Scientist: The target is a DUF4145 domain-containing protein from Xanthomonas: MSSALLEEALSELMLGFLLPNPSSSDSLFDGPTSPFGSFSSKIDGSFRLGLISHQFCRDLHLIRKIRNDVAHRPKGFTFEEPSAKARVLALTQSHGIFSRSPKWVEKRGEPSLQEQFLEAATWMIFFLAAERARVKGIHPRGLEFGYKASIDHESGLPPGAT

The starting minibinder is: MADDDDELLEILMLFSKFDKKSKRKLLSKILKALEKFEREIEKELSKNLSEDQLEDVLIDLFFDFIEIFVEVIVKFSKKIKS

This is the structural model for those sequences.
Amino acid sequence: MSSALLEEALSELMLGFLLPNPSSSDSLFDGPTSPFGSFSSKIDGSFRLGLISHQFCRDLHLIRKIRNDVAHRPKGFTFEEPSAKARVLALTQSHGIFSRSPKWVEKRGEPSLQEQFLEAATWMIFFLAAERARVKGIHPRGLEFGYKASIDHESGLPPGAT
Amino acid sequence: MADDDDELLEILMLFSKFDKKSKRKLLSKILKALEKFEREIEKELSKNLSEDQLEDVLIDLFFDFIEIFVEVIVKFSKKIKS
């Protein structure tokens, strides 16, 4: 659930940055073999585009791995499993604003792994949504080739020069 | 807590069936709840609370938000099933 919301938020961030797709289908995102069709490829793509930090990228991969464990063992999965627990504790180091507070223990007792995971995922969703609101789309940098001689005879600038 | 975990896992299984538009609608509803939570935080920050008083209140606001978060997901999941 939280990973699916994170995947959608990440897609929206990437779409806000990339040049608009002129057609109704998007070959970058649509389909399992598209460049950004998986959660993993969106995470790595967003990092390489400079939209998320290396640490945020690592934390998204931690969530992806937890999701994969849940999908493989939906009835047998528990956060108490060593790998899942280690991943939740790592997420809490980055995103456990309240669950790492002694005030939390005072008010609610020790935070459960589920509560720690949910807090981390919530802050990560909020961060991506805030970045979506701030992101500036890239400007086209591609130049048109091979047209100047024709335009000069007809008086024009190259296409896209205006 | 265990009951909440079982319900959450069940909702997670159902979420894989959501189309792209439904996922965006759910994200939008969650973002509205986050905006309300942010506004409540700003109200408390504008008060002259001690650091201890502020942290106490903000943790309570976070749990109020989590209850809303779970409610939105459950209602949305039931709507899609119908």

All structures and binding effects discussed here are computed predictions, not laboratory measurements.

Any binding penalty from E55F in the binder?

Colleague: Yes, a predicted penalty. In helix 3, E55 hydrogen-bonds to target S101 and rests against K103. Phenylalanine's side chain cannot make that bond, which may be the cost, but this design has no reliable pose to inspect.

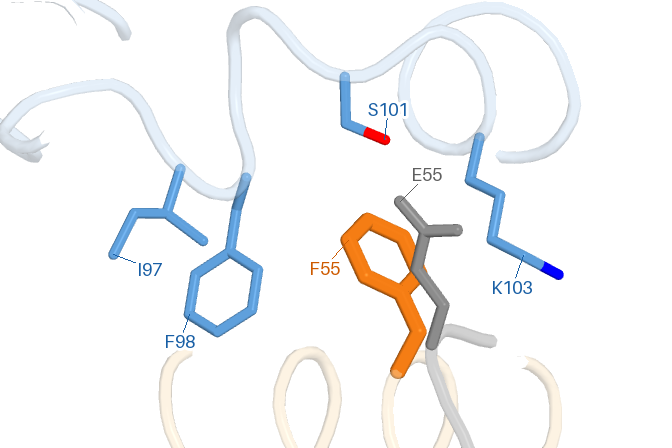
E55F near target F98, S101 and K103, with the old side chain gray, the new one orange and target residues blue. Throughout, dashed lines are the polar contacts of just the one model drawn; the discussion ignores those that don't recur across predictions.

Scientist: What's L27Y likely to do to binding?

Colleague: Likely enhance it. This helix 2 position lies against target L5, E8 and A9 both before and after. Tyrosine's broad ring and hydroxyl may suit that partly greasy, partly charged patch better. This design becomes the template, the basis for further swaps.

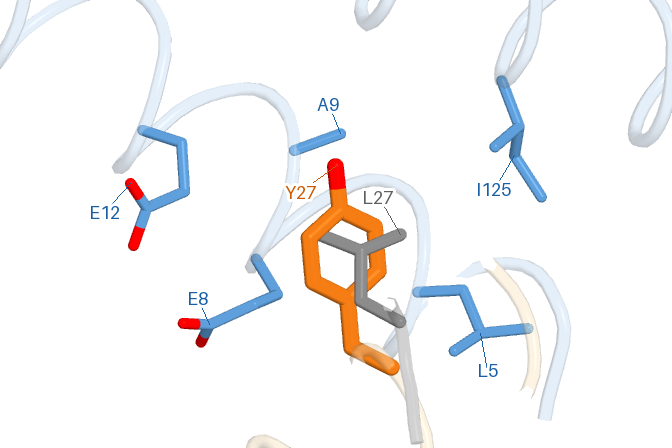
L27Y beside target L5, E8 and A9.

Scientist: Does L8Q+I59M+I66L bind less or more avidly than the template?

Colleague: More avidly, by prediction, so all three carry forward. Loop residue 8 gives up its faint contact with target M1 and L118. In helix 3, M59 keeps isoleucine's target partners F98, K103, W104 and K107, residue 66 moves from target L118 to T122, and binder F62 gains target W123. The helix may fit more snugly, though no single swap can be credited.

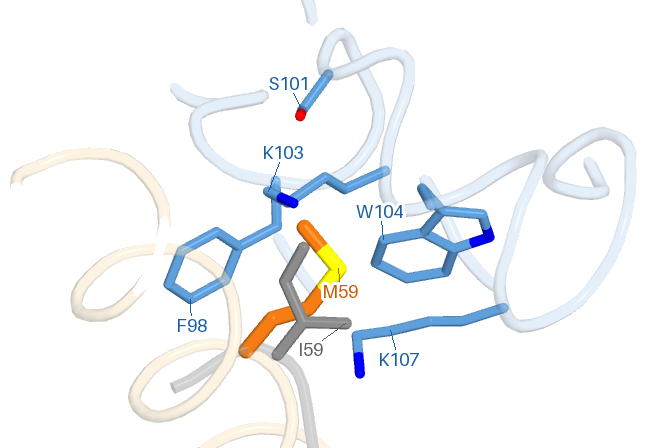
I59M among target F98, K103, W104 and K107.

Scientist: Does D5E+L14K+F15R improve or worsen binding?

Colleague: It's predicted to worsen it, and the pose shifts. Loop residue 5 trades a brush with target Q114 for a hydrogen bond to H72. In helix 1, residues 12 and 15 lose target M1, while K14 only grazes target P32. Binder D3 gains a salt bridge to target R64, but binder E10 nears the like-charged target E7. Putting charges in place of two hydrophobic residues may unsettle this region.

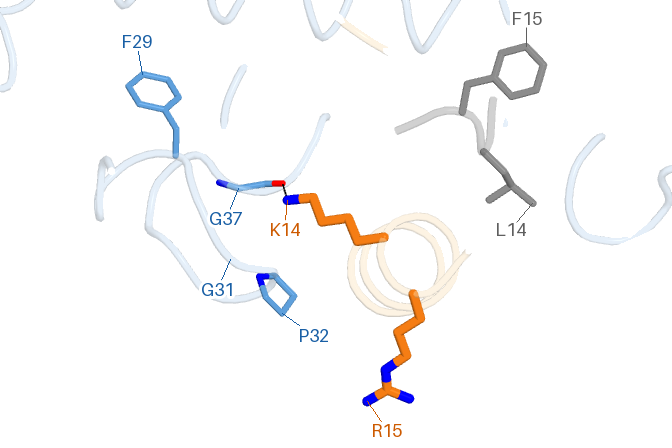
F15R and L14K near target F29 and P32, with the old binder laid onto the new pose.

Scientist: Tighter or looser binding after M13Y+R24K+F63Y?

Colleague: Much looser, as modelled. Residue 13 in helix 1 moves from target V70 to A71 and P74, and residue 24 in helix 2 switches its salt bridge from target E8 to E12. In helix 3, residue 63 loses target K107 and F62 loses target W104. New polar links to target K103 and R108 apparently don't compensate.

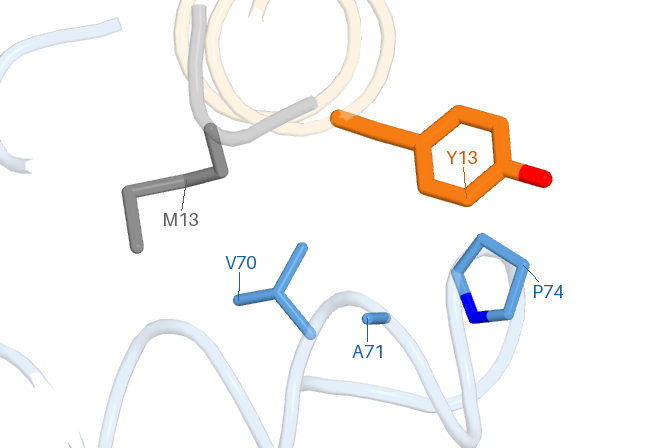
M13Y near target V70, A71 and P74, with the old binder laid onto the new pose.

Scientist: Any binding penalty from D5T+F62M+L66Y?

Colleague: Yes, a large predicted one, with no dependable pose. In the template, D5 hardly reaches the target, L66 meets target T122, and F62 nestles among target F98, W104, E119, T122 and W123. Removing that central ring or crowding it with tyrosine could each be responsible.

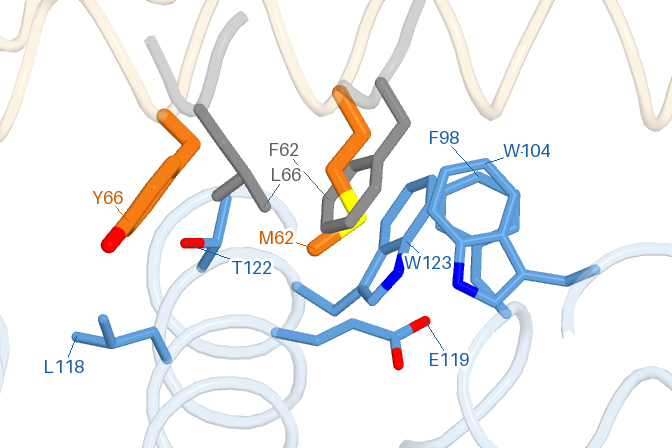
F62M and L66Y among target F98, W104, T122 and W123.

Scientist: What's E55F likely to do on the current template?

Colleague: Likely diminish binding greatly. F55 lies against target F98, S101 and K103, but the hydrogen bond to S101 is gone and binder F62 loses target W104. Both tests suggest that added greasy surface cannot replace this glutamate.

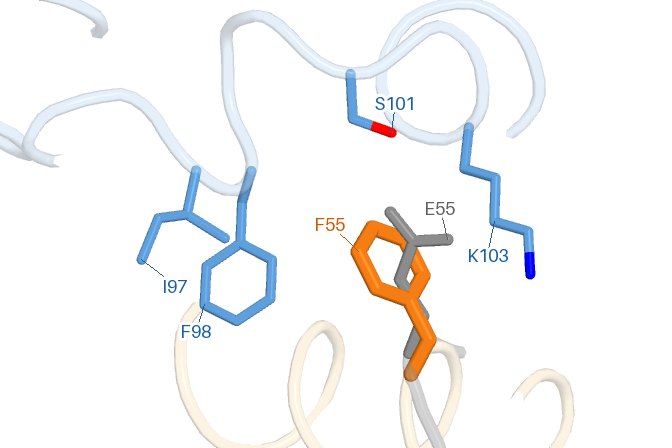
E55F beside target I97, F98, S101 and K103.

Scientist: Does R24K alone bind less or more avidly than the template?

Colleague: Less avidly, in the prediction. Lysine forms salt bridges with target E8 and E12, where arginine bridges only E8, but binder F15 loses target M1. An extra charge pair need not help. The drop is smaller than with M13Y+R24K+F63Y, suggesting that one or both tyrosines add harm there.

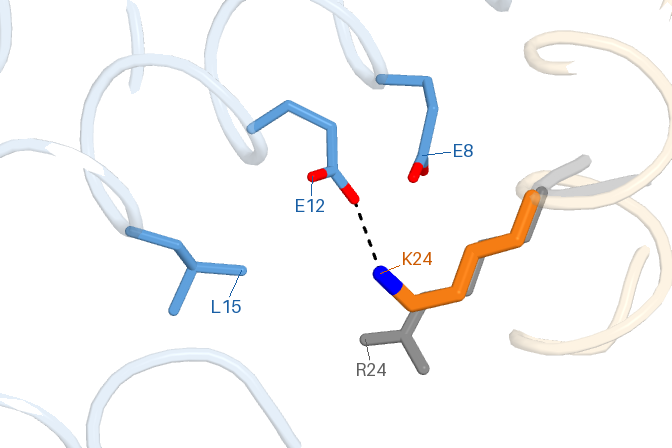
R24K near target E8, E12 and L15.

Scientist: Can you tell me whether L14I+L26A improves or worsens binding?

Colleague: It worsens predicted binding sharply. Residue 14 has no stable target contact in either form. In helix 2, L26 presses on target L5, which alanine scarcely reaches. Lost hydrophobic bulk is a plausible cause, even though binder F15 picks up L5, but L14I may contribute.

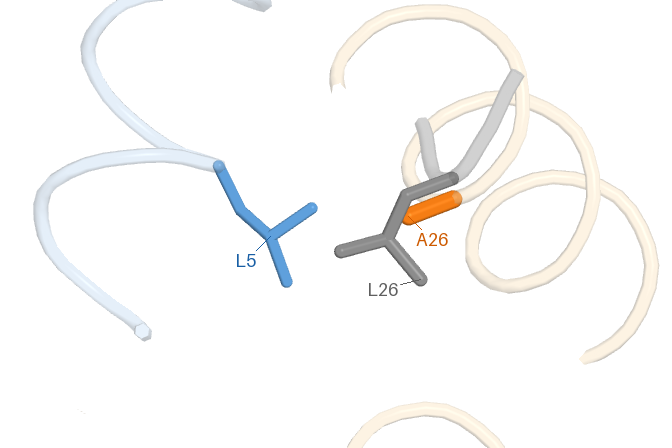
L26A beside target L5.

Scientist: Tighter or looser after L12I+M13V+F65Q?

Colleague: Far looser, by prediction, and the binder cannot be placed with confidence. Its L12, M13 and F65 normally meet target M1, V70 and T122, respectively. The beta-branched replacements may strain helix 1, and glutamine puts a polar group where helix 3 had a packing ring.

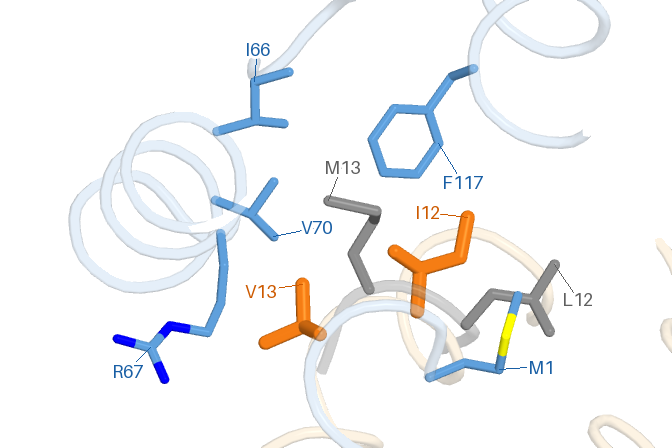
M13V and L12I near target M1 and V70, with the variant laid onto the earlier design's pose.

Scientist: Any binding penalty from E10D?

Colleague: Yes, a computed penalty. This loop glutamate just brushes target K75, and the shorter aspartate makes no lasting contact. Weaker charge attraction is possible, but so faint a contact explains little.

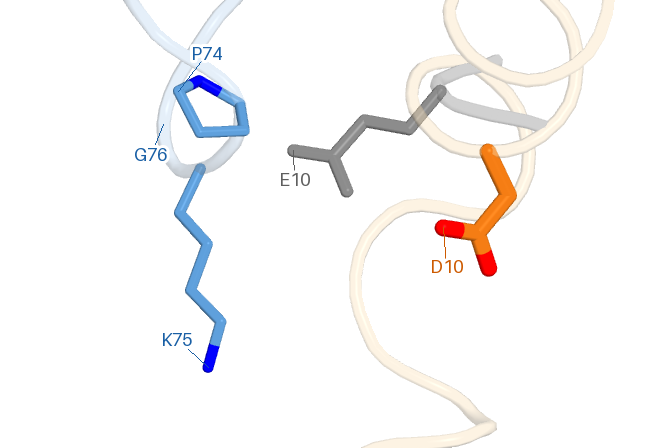
E10D near target P74, K75 and G76.

Scientist: What's F63I likely to do to binding?

Colleague: Likely diminish it. Binder F63 lies against target W104, K107 and R108. Isoleucine loses K107, although binder L66 gains target L118. A flat ring probably covers the tryptophan and the long stems of those basic residues better.

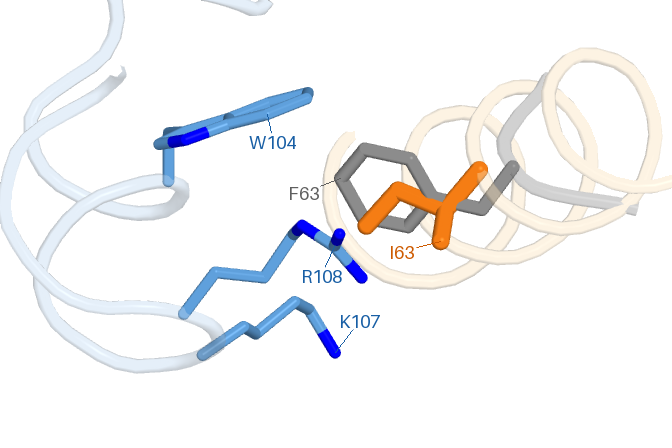
F63I beside target W104, K107 and R108.

Scientist: Does L12Y+K23L bind less or more avidly than the template?

Colleague: More avidly, as modelled, making it the new template. Residue 12 leaves target M1 to rest on P74 and hydrogen-bond to its backbone. In helix 2, K23 only grazed target E8, whereas leucine sits against A4 and E8. Binder L14 also gains backbone-to-backbone hydrogen bonds with target M1 and S2, and binder F15 moves from target M1 to I66. Helix 1 seems better seated, though either swap could drive the gain.

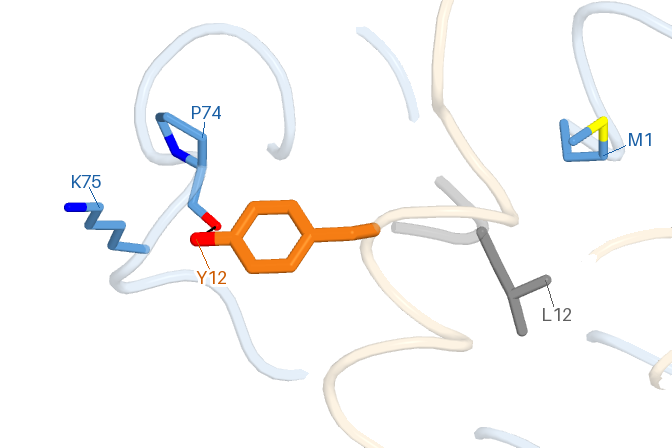
L12Y near target M1, P74 and K75.

Scientist: Does F63T improve or worsen binding?

Colleague: It's expected to worsen it greatly. Threonine keeps only target R108, while binder M59 loses target K107 and binder F62 loses target W104. New polar contacts with target F77 and K103 don't rescue it. Taken with F63I, this suggests the site needs a large hydrophobic face.

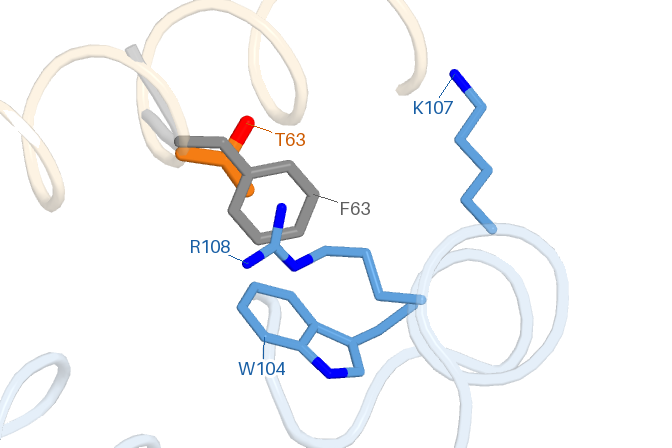
F63T beside target W104, K107 and R108.

Scientist: Tighter or looser binding after D56Q+I73L?

Colleague: Much looser in the prediction, which yields no trustworthy pose. In helix 3, D56 touches target K103 and forms a salt bridge with K107, while I73 meets target M1. Neutral glutamine cannot keep that bridge, but the changed shape at 73 may also matter.

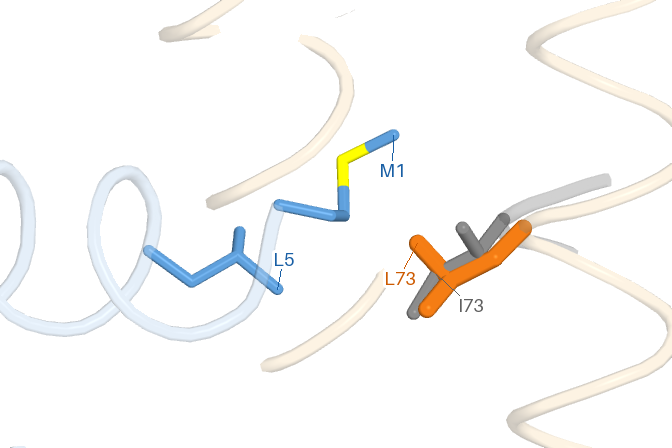
I73L near target M1 and L5, with the variant laid onto the earlier design's pose.

Scientist: Any binding penalty from I30F?

Colleague: Yes, a modelled penalty. This helix 2 residue keeps target L5 and adds I125, but binder F69 loses I125 and binder F62 loses target T122. The bigger ring seems to gain its contact at helix 3's expense.

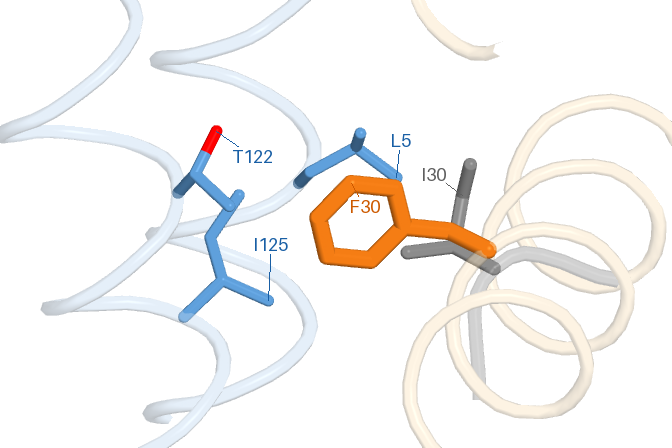
I30F among target L5, T122 and I125.

Scientist: What's L14K likely to do by itself?

Colleague: Likely diminish binding. In this template, L14 lies against target F117 and L118, besides making its backbone bonds. Lysine holds none of these. The pose shifts, and binder F15 loses target I66, R67 and V70, though binder F76 gains target M1. A charge probably fits that hydrophobic site poorly.

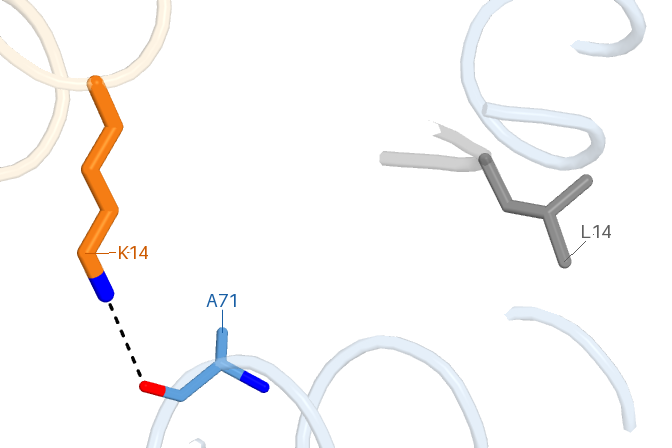
L14K near target A71, with the old binder laid onto the new pose.

Scientist: Does E7K bind less or more avidly than the template?

Colleague: More avidly, by prediction, so it is kept. The loop glutamate only skims target Q114, and lysine has no persistent target partner. Binder L14 gains target F79, hinting at an indirect effect, but residue 7's own contacts don't explain the result.

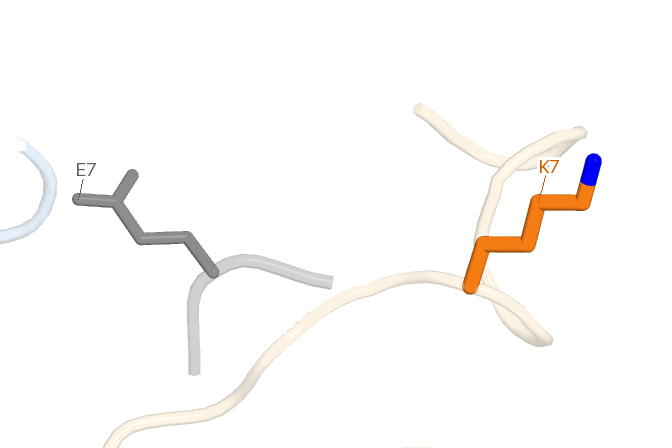
E7K with the old binder laid onto the new pose and no target residue close enough to draw.

Scientist: Which design is best overall?

Colleague: That one, carrying E7K+L8Q+L12Y+K23L+L27Y+I59M+I66L. Its predicted binding is far better than the starting design's, and its interface is modelled with confidence. Its sequence is: MADDDDKQLEIYMLFSKFDKKSLRKLYSKILKALEKFEREIEKELSKNLSEDQLEDVLMDLFFDFLEIFVEVIVKFSKKIKS

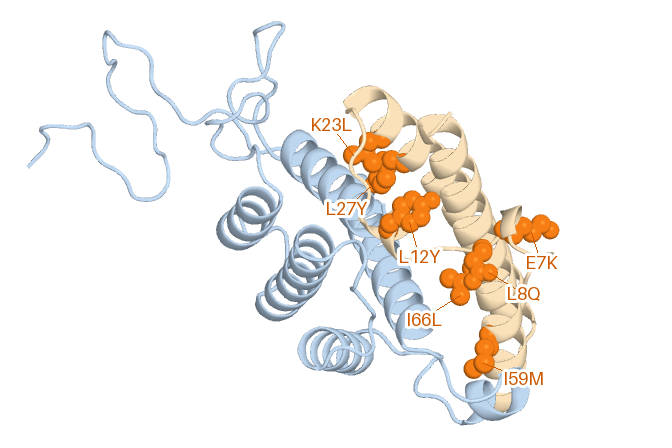
The final complex, with the target pale blue, the binder pale orange and side chains that differ from the start as orange spheres.

Scientist: What does this target want from a binder?

Colleague: The predictions favor a broad hydrophobic face with polar residues at its edge. On binder helix 3, that means phenylalanines at 62 and 63, with M59 alongside, around target W104. Binder F65, L66 and F69 extend the face over target T122 and L118. Acidic binder residues 52, 56 and 60 pair with target K103 and K107, and binder E55 hydrogen-bonds to target S101.

On helix 2, they favor tyrosine at 27 and aliphatic side chains at 23, 26 and 30 against the stretch around target L5, with arginine at 24 bridging to target E8. On helix 1, they favor hydrophobic L14 and F15 against target F79 and F117, with backbone bonds to the target's first residues.

They disfavor a charge at binder position 14, a smaller side chain at 63, and phenylalanine at 30 or 55. Judge each swap across the whole interface, because a contact gained in one place often comes with another lost elsewhere.